# Reviewing a minibinder for bacterial cytidylate kinase

A tryptophan, next to a histidine on one helix, is the landmark of this largely helical site on bacterial cytidylate kinase. All structures and binding effects here are computed estimates, still to be tested by experiment.

Target: MSGATGGAAAAVAERLRHVYWLGGGSGGAKSTVARHLAARYGLRYYGTDDVMSDHAARSTAADSPRLAEFVAMDMDQRWLHRSPEVMLETFHWFQGEGFDHIVDDLLALPAAPGIVVEGFRLLPRLVAPLLADRSKAVWLLPTPAFRERALDHRGGTWTIAGRTSDPRRALDNLLTRDRMFTDRLAAELRELDLPGITVDGSVTEQDLTDRVAAAFRL

Starting binder: MSKEDQKELKRLLKEMNKDLKTIEKEIKKISKIKDKDKRHDEHMELFKKYFLKFMPPAAKFGPLYPGPQKLVNLFKKHNVDVAEVFQ

Backbone model:
């Protein structure tokens, strides 16, 4: 559905041949690796987290109904009064809302230098039709244990949980939802025969960067 | 665009501009709240209220009704990060 942005997907894929797509679950070191790759290989960095508000402003209730519903909810409605399954199925970014805005942004940028785009919004089923070269995409799949350790360094999930009336339960819900999302990514990658790298802390960020660079054939 | 749509759009833009002036005054008033958690919550509620108000006209008129983008930019101008609203 979202893979046909202004023409045949093959035409868009050709225009985006210079793009390296680094997806994966939250807490999987995507931003760190992408920034290292950008510095090492002279690539433009595009972080999808950085553009969420701008993309939301370009969205409508018709093309982004889950976003509209989410905005209307308070923090307890978002993170306590619904099951993690509902949270997963109704979270706008996990469902691909706004992905077309990422594509439009990339098409508007110069084709040189190459671009590394990173974030959890890069769903395998949406990225796959845009790959003229399948070596241009890799997904980082953090283990639950690694994600829990990474949260202390990022602060975002703990801050969200702390804004609810029951931070412990909200945190448990968020971690469950994020694990389910990572599992969904892994299943999609297997179905589409696209590469995933498990991130469990057994290698350094440098080694992980080297592995991703090798997968991108950089 | 029909003549009725043109008249509706003109009215909506006028209301949007009036709202943006009110919103800016409210952002500044809320910024004076000393309790950072209360300040944050009130900024988010103000943003949510007007974002939801501006979405239907933006859906109907697209780029001709820039309410949502002007709202995001207004909060950025005042150094209020609204990313939490969307995540």
């Amino acid at each position: 559905m979202s893979g046909a942005t202004g023409g045949a997907a093959a035409a868009v894929a050709e225009r985006l041949r210079h793009v390296y797509w680094l997806g994966g679950g939250s807490g999987g070191a995507k931003s760190t690796v992408a920034r290292h790759l950008a510095a090492r290989y002279g690539l433009r960095y595009y972080g999808t987290d950085d553009v969420m508000s701008d993309h939301a402003a370009r969205s409508t209730a018709a093309d982004s109904p889950r976003l509209a519903e989410f905005v209307a909810m308070d923090m307890d409605q978002r993170w306590l009064h619904r099951s993690p399954e509902v949270m997963l199925e109704t979270f706008h970014w996990f469902q691909g809302e706004g992905f077309d805005h990422i594509v439009d942004d990339l098409l508007a940028l110069p084709a040189a230098p190459g671009i590394v785009v990173e974030g959890f919004r890069l769903l395998p089923r949406l990225v796959a039709p845009l790959l003229a070269d399948r070596s241009k995409a890799v997904w980082l799949l953090p283990t639950p244990a690694f994600r829990e350790r990474a949260l202390d360094h990022r602060g975002g999930t703990w801050t969200i949980a702390g804004r609810t009336s029951d931070p412990r339960r909200a945190l448990d819900n968020l971690l469950t939802r994020d694990r389910m999302f990572t599992d969904r990514l892994a299943a999609e990658l297997r179905e589409l025969d696209l590469p995933g790298i498990t991130v469990d802390g057994s290698v350094t960020e440098q080694d992980l960067t080297d592995r991703v660079a090798a997968a991108f054939r950089l | 665009m029909s003549k009725e749509d043109q008249k509706e759009l003109k009215r909506l833009l006028k209301e949007m501009n009036k709202d943006l002036k009110t919103i800016e005054k409210e952002i500044k008033k809320i910024s004076k709240i000393k309790d950072k958690d209360k300040r944050h919550d009130e900024h988010m509620e103000l943003f949510k209220k007007y974002f939801l108000k501006f979405m239907p006209p933006a859906a109907k008129f697209g780029p001709l009704y820039p309410g949502p983008q002007k709202l995001v930019n207004l909060f950025k101008k005042h150094n209020v990060d609204v990313a939490e609203v969307f995540q």

Every mutation is in the 87-residue binder, and each design is made from and compared with the incumbent, the best design so far.

## 1. Leu52→Val/Phe86→Val

Leu52, on helix 2, rests against target Val71. Loop residue Phe86 contacts target Ser53, Ala56, Leu67 and Val71, and its backbone hydrogen-bonds to target His92 and Trp93. Probably, the pair leaves the binder binding less tightly. Val52 only grazes target Val71, while Val86 loses it despite gaining target Met52. Both valines may be too short.

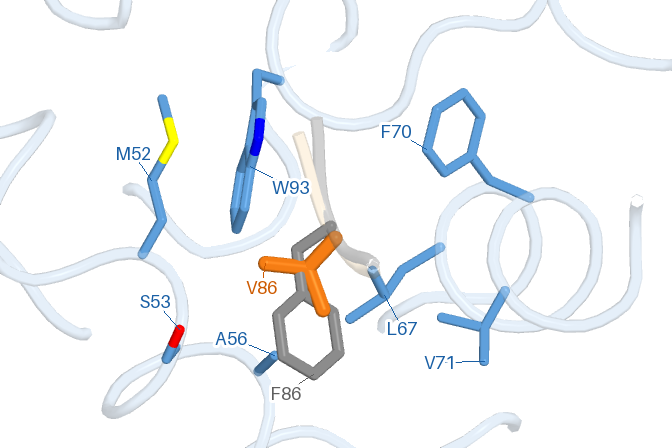
Phe86→Val near target Ala56, Leu67, Val71 and Trp93, with the old side chain gray, the new one orange and the target blue. These views use one predicted model apiece and draw its polar contacts as dashes; the discussion ignores those that don't recur across predictions.

## 2. Pro68→Leu/Ala83→Lys

Pro68, on helix 3, meets target Ala57, and loop residue Ala83 brushes target Ser53. The predicted call is enhanced binding, making this the incumbent. Leu68 keeps its partner, and Lys83 lies against target Met52. Added nonpolar contact or a steadier helix could be responsible.

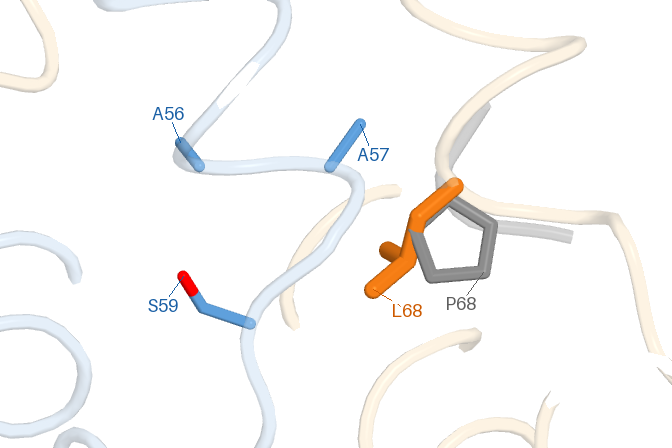
Pro68→Leu beside target Ala56, Ala57 and Ser59.

## 3. Glu84→Val/Phe86→Ile

Loop residue Glu84 forms a salt bridge with target Arg163, and Phe86 fills its hydrophobic patch. With these mutations, the modelled binder holds the target far less firmly. Val84 touches target Met75 but cannot form the bridge. Ile86 loses target Leu67 and Val71 and the hydrogen bond to target Trp93. Either mutation could be costly.

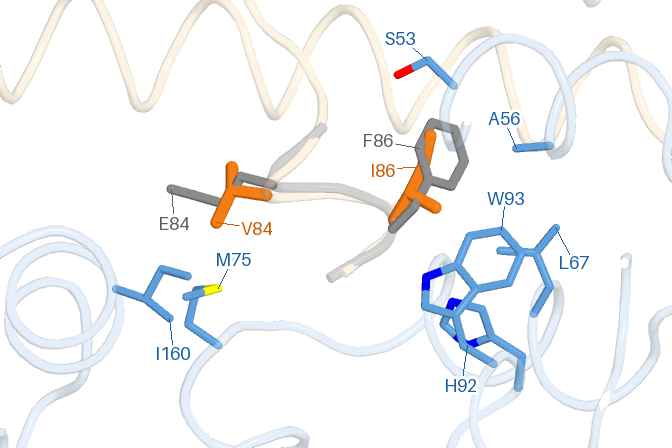
Glu84→Val/Phe86→Ile with target Ala56, Leu67, Met75, His92 and Trp93.

## 4. Lys83→Arg

Lys83 lies along target Met52. Our model estimates that arginine leaves binding about the same, so lysine stays. Arg83 merely skims target Asp49, Asp50, Met52 and Ser53, apparently finding no firm partner for its charge.

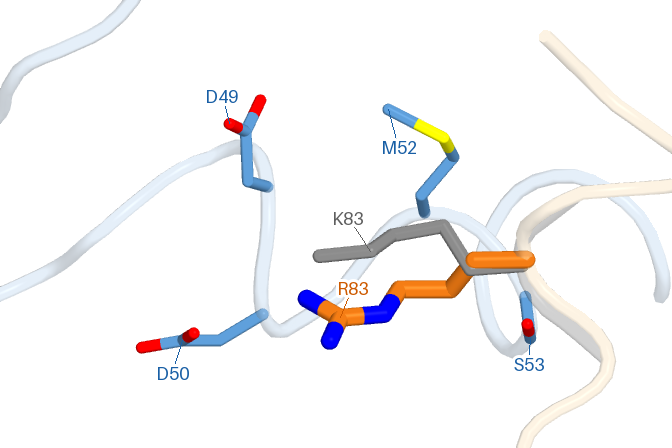
Lys83→Arg near target Asp49, Asp50, Met52 and Ser53.

## 5. Lys76→Arg

Lys76, on helix 3, forms a salt bridge with target Asp54. Arginine probably leaves the binder binding more tightly, and it joins the incumbent. The same bridge remains, so contacts alone do not explain the gain. The broad guanidinium group may engage the carboxylate better.

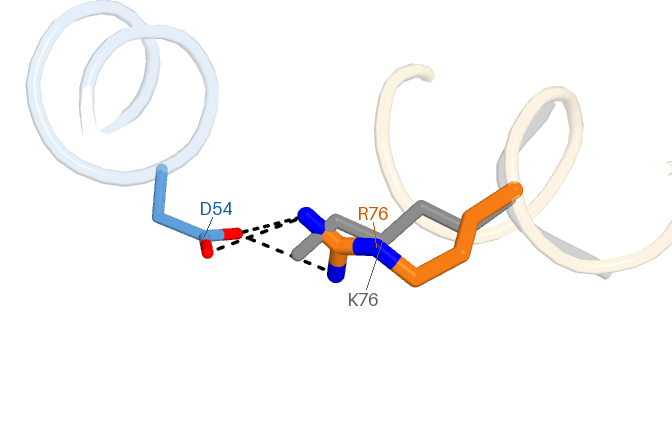
Lys76→Arg beside target Asp54.

## 6. Arg76→Glu/Lys83→Met

Arg76 pairs with target Asp54, and Lys83 touches target Met52. Here the prediction is greatly reduced binding. Met83 keeps its contact, but Glu76 disengages. Binder Gln69 also loses a hydrogen bond to target Asp54, and binder Val72 leaves target Ser53. Charge repulsion is the likely cause, though it is not isolated.

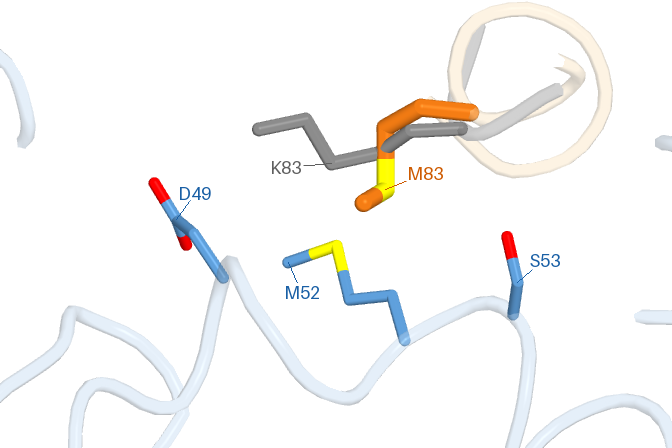
Lys83→Met near target Asp49, Met52 and Ser53.

## 7. Leu52→Gly/Gln69→Glu

Leu52 covers target Val71 and Ala72. Gln69, on helix 3, touches target Ala57 and hydrogen-bonds to target Asp54. With this pair, the binder is expected to hold much less firmly. Gly52 makes no lasting contact, and Glu69 loses the hydrogen bond. Glycine may also loosen the helix, while glutamate probably repels the aspartate.

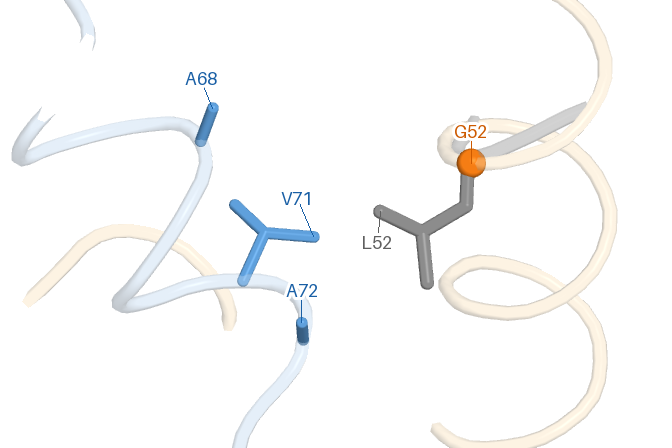
Leu52→Gly opposite target Ala68, Val71 and Ala72.

## 8. Leu9→Ile

Leu9, on helix 1, has no persistent contact with the target. Our model estimates essentially unchanged binding, and leucine stays. Ile9 is also off the interface, where a conservative swap plausibly matters little.

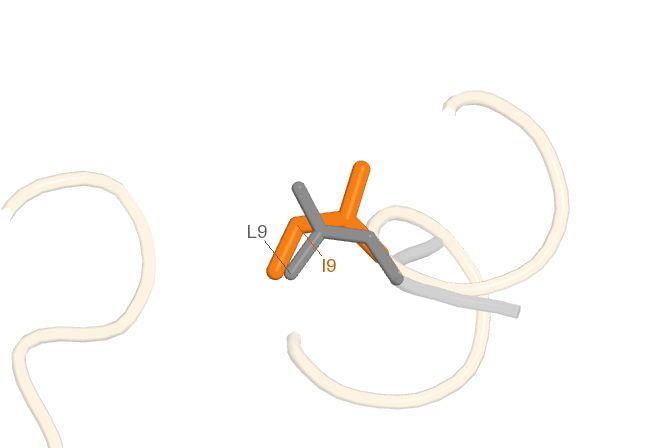
Leu9→Ile, with no target residue close enough to draw.

## 9. Lys83→Arg/Phe86→Met

Lys83 meets target Met52, while Phe86 spans target Ser53, Ala56, Leu67 and Val71. The pair probably leaves binding weaker. Arg83 adds a hydrogen bond to the backbone of target Asp49. Met86 retains the backbone bonds but loses target Val71. Since Arg83 alone is about neutral in design 4, losing the ring is the likelier cause.

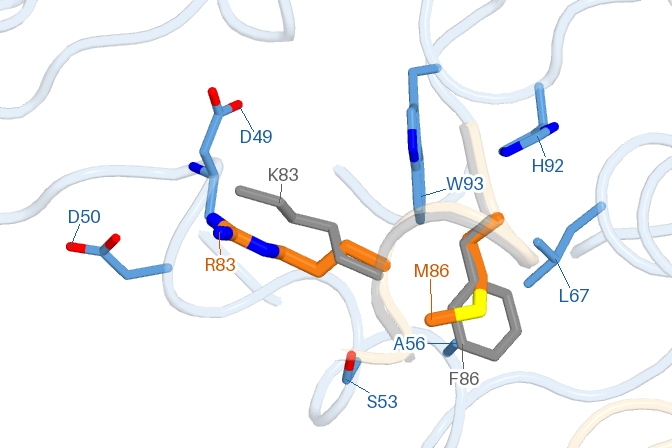
Lys83→Arg/Phe86→Met with target Asp49, Ala56, Leu67, His92 and Trp93.

## 10. Phe51→Trp/Leu52→Phe

On helix 2, Phe51 contacts target Ala56 and Val71, and Leu52 contacts target Val71 and Ala72. The predicted call is little change in binding, so the incumbent stands. Phe52 keeps its partners, Trp51 trades target Val71 for Ala57, and binder Met55 loses target Thr60 and Ala61. The bulk seems to rearrange packing without improving it.

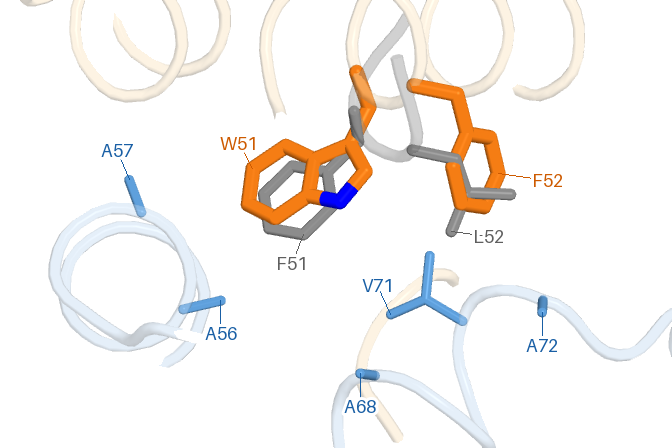
Phe51→Trp/Leu52→Phe with target Ala56, Ala57, Val71 and Ala72.

## 11. His40→Asn/Met55→Leu

On helix 2, His40 touches and hydrogen-bonds to target Arg163, while Met55 reaches target Thr60, Ala61 and Ala68. With these mutations, the modelled binder holds less firmly. Asn40 scarcely meets the arginine, and Leu55 only brushes target Ser59 and Ala68. Both replacements may lack the reach.

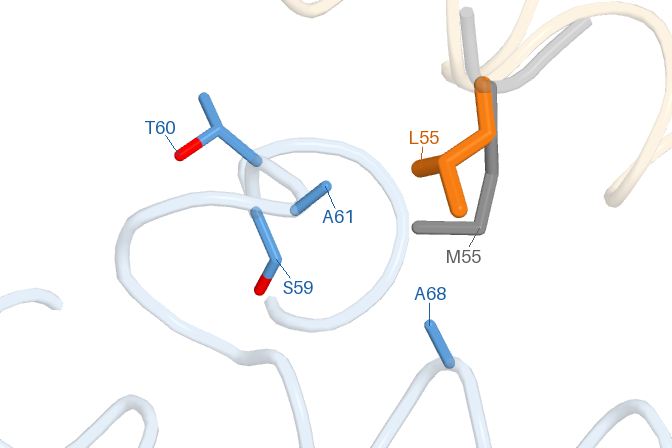
Met55→Leu near target Ser59, Thr60, Ala61 and Ala68.

## 12. Arg76→Lys/Val85→Ala

Arg76 bridges to target Asp54. Loop residue Val85 touches target Val71, and its backbone hydrogen-bonds to target Arg78. Our model estimates sharply diminished binding. The bridge and backbone bond survive, but Ala85 loses target Val71. Undoing design 5 presumably explains part of the drop, and lost packing may add the rest.

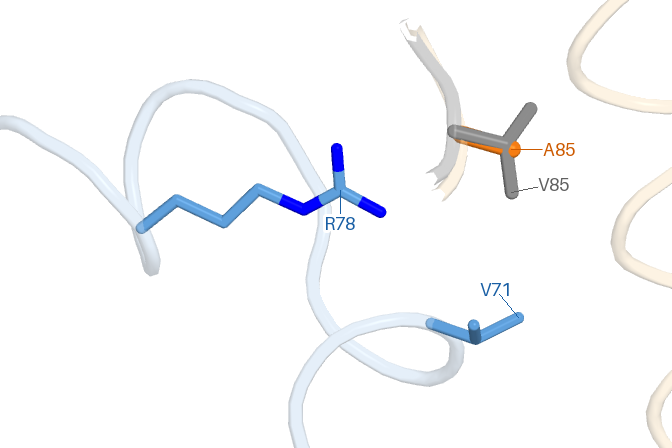
Val85→Ala beside target Val71 and Arg78.

## 13. Phe51→Leu/Gln87→Glu

Phe51 lies against target Ala56 and Val71, and the terminal Gln87 against target Met52. The pair probably leaves the binder binding far less tightly. Leu51 loses target Ala56, and binder Leu52 loses its contacts. Glu87 only grazes a nonpolar cluster including target Phe70, Phe91 and Trp93. Thinner packing and a poorly placed charge could both contribute.

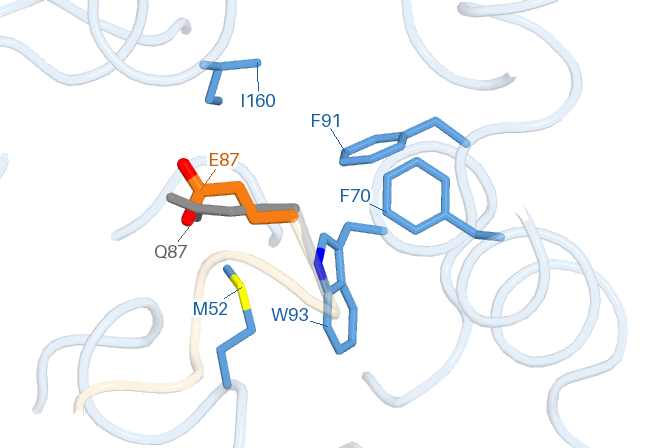
Gln87→Glu among target Met52, Phe70, Phe91, Trp93 and Ile160.

## 14. Met55→Phe/Leu68→Val

Met55 contacts target Thr60, Ala61 and Ala68, and Leu68 contacts target Ala57. The prediction is a large reduction in binding. Phe55 adds target Ser59 and Leu67 and Val68 keeps its partner, although binder Phe51 shifts from target Ala56 to Leu67. These contacts do not explain the drop. Valine's branched side chain may suit helix 3 poorly.

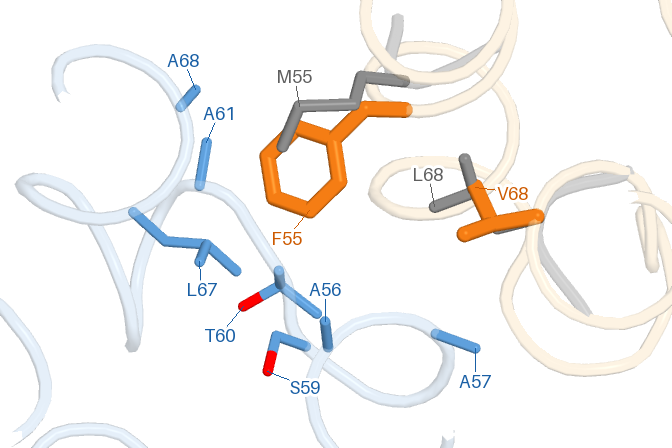
Met55→Phe/Leu68→Val with target Ala57, Thr60, Ala61, Leu67 and Ala68.

## 15. Met55→Phe/Tyr65→Gln

Met55 again starts against target Thr60, Ala61 and Ala68, while Tyr65, on helix 3, makes no stable target contact. With this pair, the modelled binder holds more firmly and becomes the incumbent. Gln65 touches target Arg58 and hydrogen-bonds to the backbone of target Ala57 and Ser59, plausibly securing the helix end. Phe55 has the same partners as in design 14, casting suspicion on Val68 there, but its own contribution is never isolated.

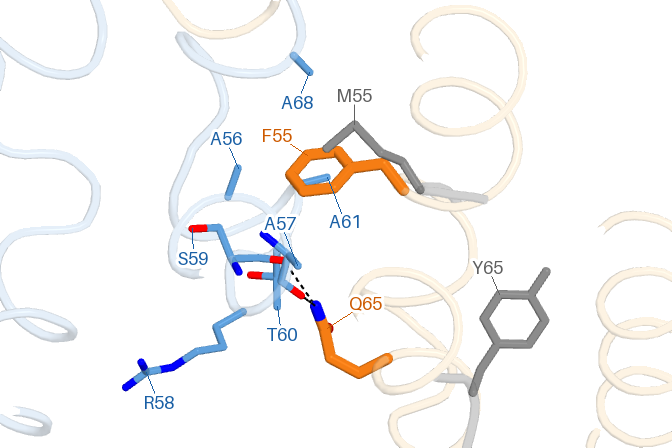
Met55→Phe/Tyr65→Gln with target Ala57, Arg58, Ser59, Thr60 and Ala61.

## What this target wants

Design 15 is the best overall, predicted to bind far better than the start, with a confidently modelled interface. It carries Met55→Phe/Tyr65→Gln/Pro68→Leu/Lys76→Arg/Ala83→Lys.

Final binder: MSKEDQKELKRLLKEMNKDLKTIEKEIKKISKIKDKDKRHDEHMELFKKYFLKFFPPAAKFGPLQPGLQKLVNLFRKHNVDVKEVFQ

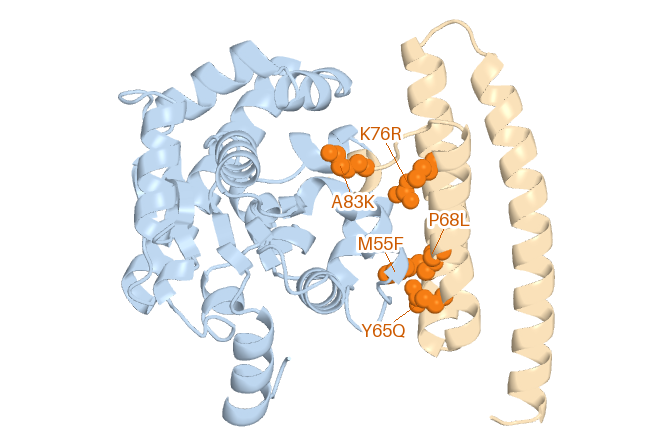
The whole final complex, with the target pale blue, the binder pale orange and side chains that differ from the start as orange spheres.

The predictions favor substantial hydrophobic side chains around target Val71, supplied by binder Phe51, Leu52, Val85 and Phe86. Every design replacing Phe86 fares worse, though always with a second mutation. Binder Phe55 covers the target's Thr60 loop, and binder Leu68 meets target Ala57.

Around this core, they favor binder Arg76 and a neutral Gln69 facing target Asp54, and binder Gln65 bonding to exposed target backbone. Binder His40, Asp41 and Glu84 engage target Arg163, while binder position 83 accepts lysine or arginine. The binder's terminal loop also supplies backbone hydrogen bonds to target Arg78, His92 and Trp93.

Mostly on the evidence of paired mutations, the predictions disfavor shrinking the hydrophobic residues, placing valine at binder position 68, and putting acidic side chains near target Asp54 or the aromatic cluster around target Trp93.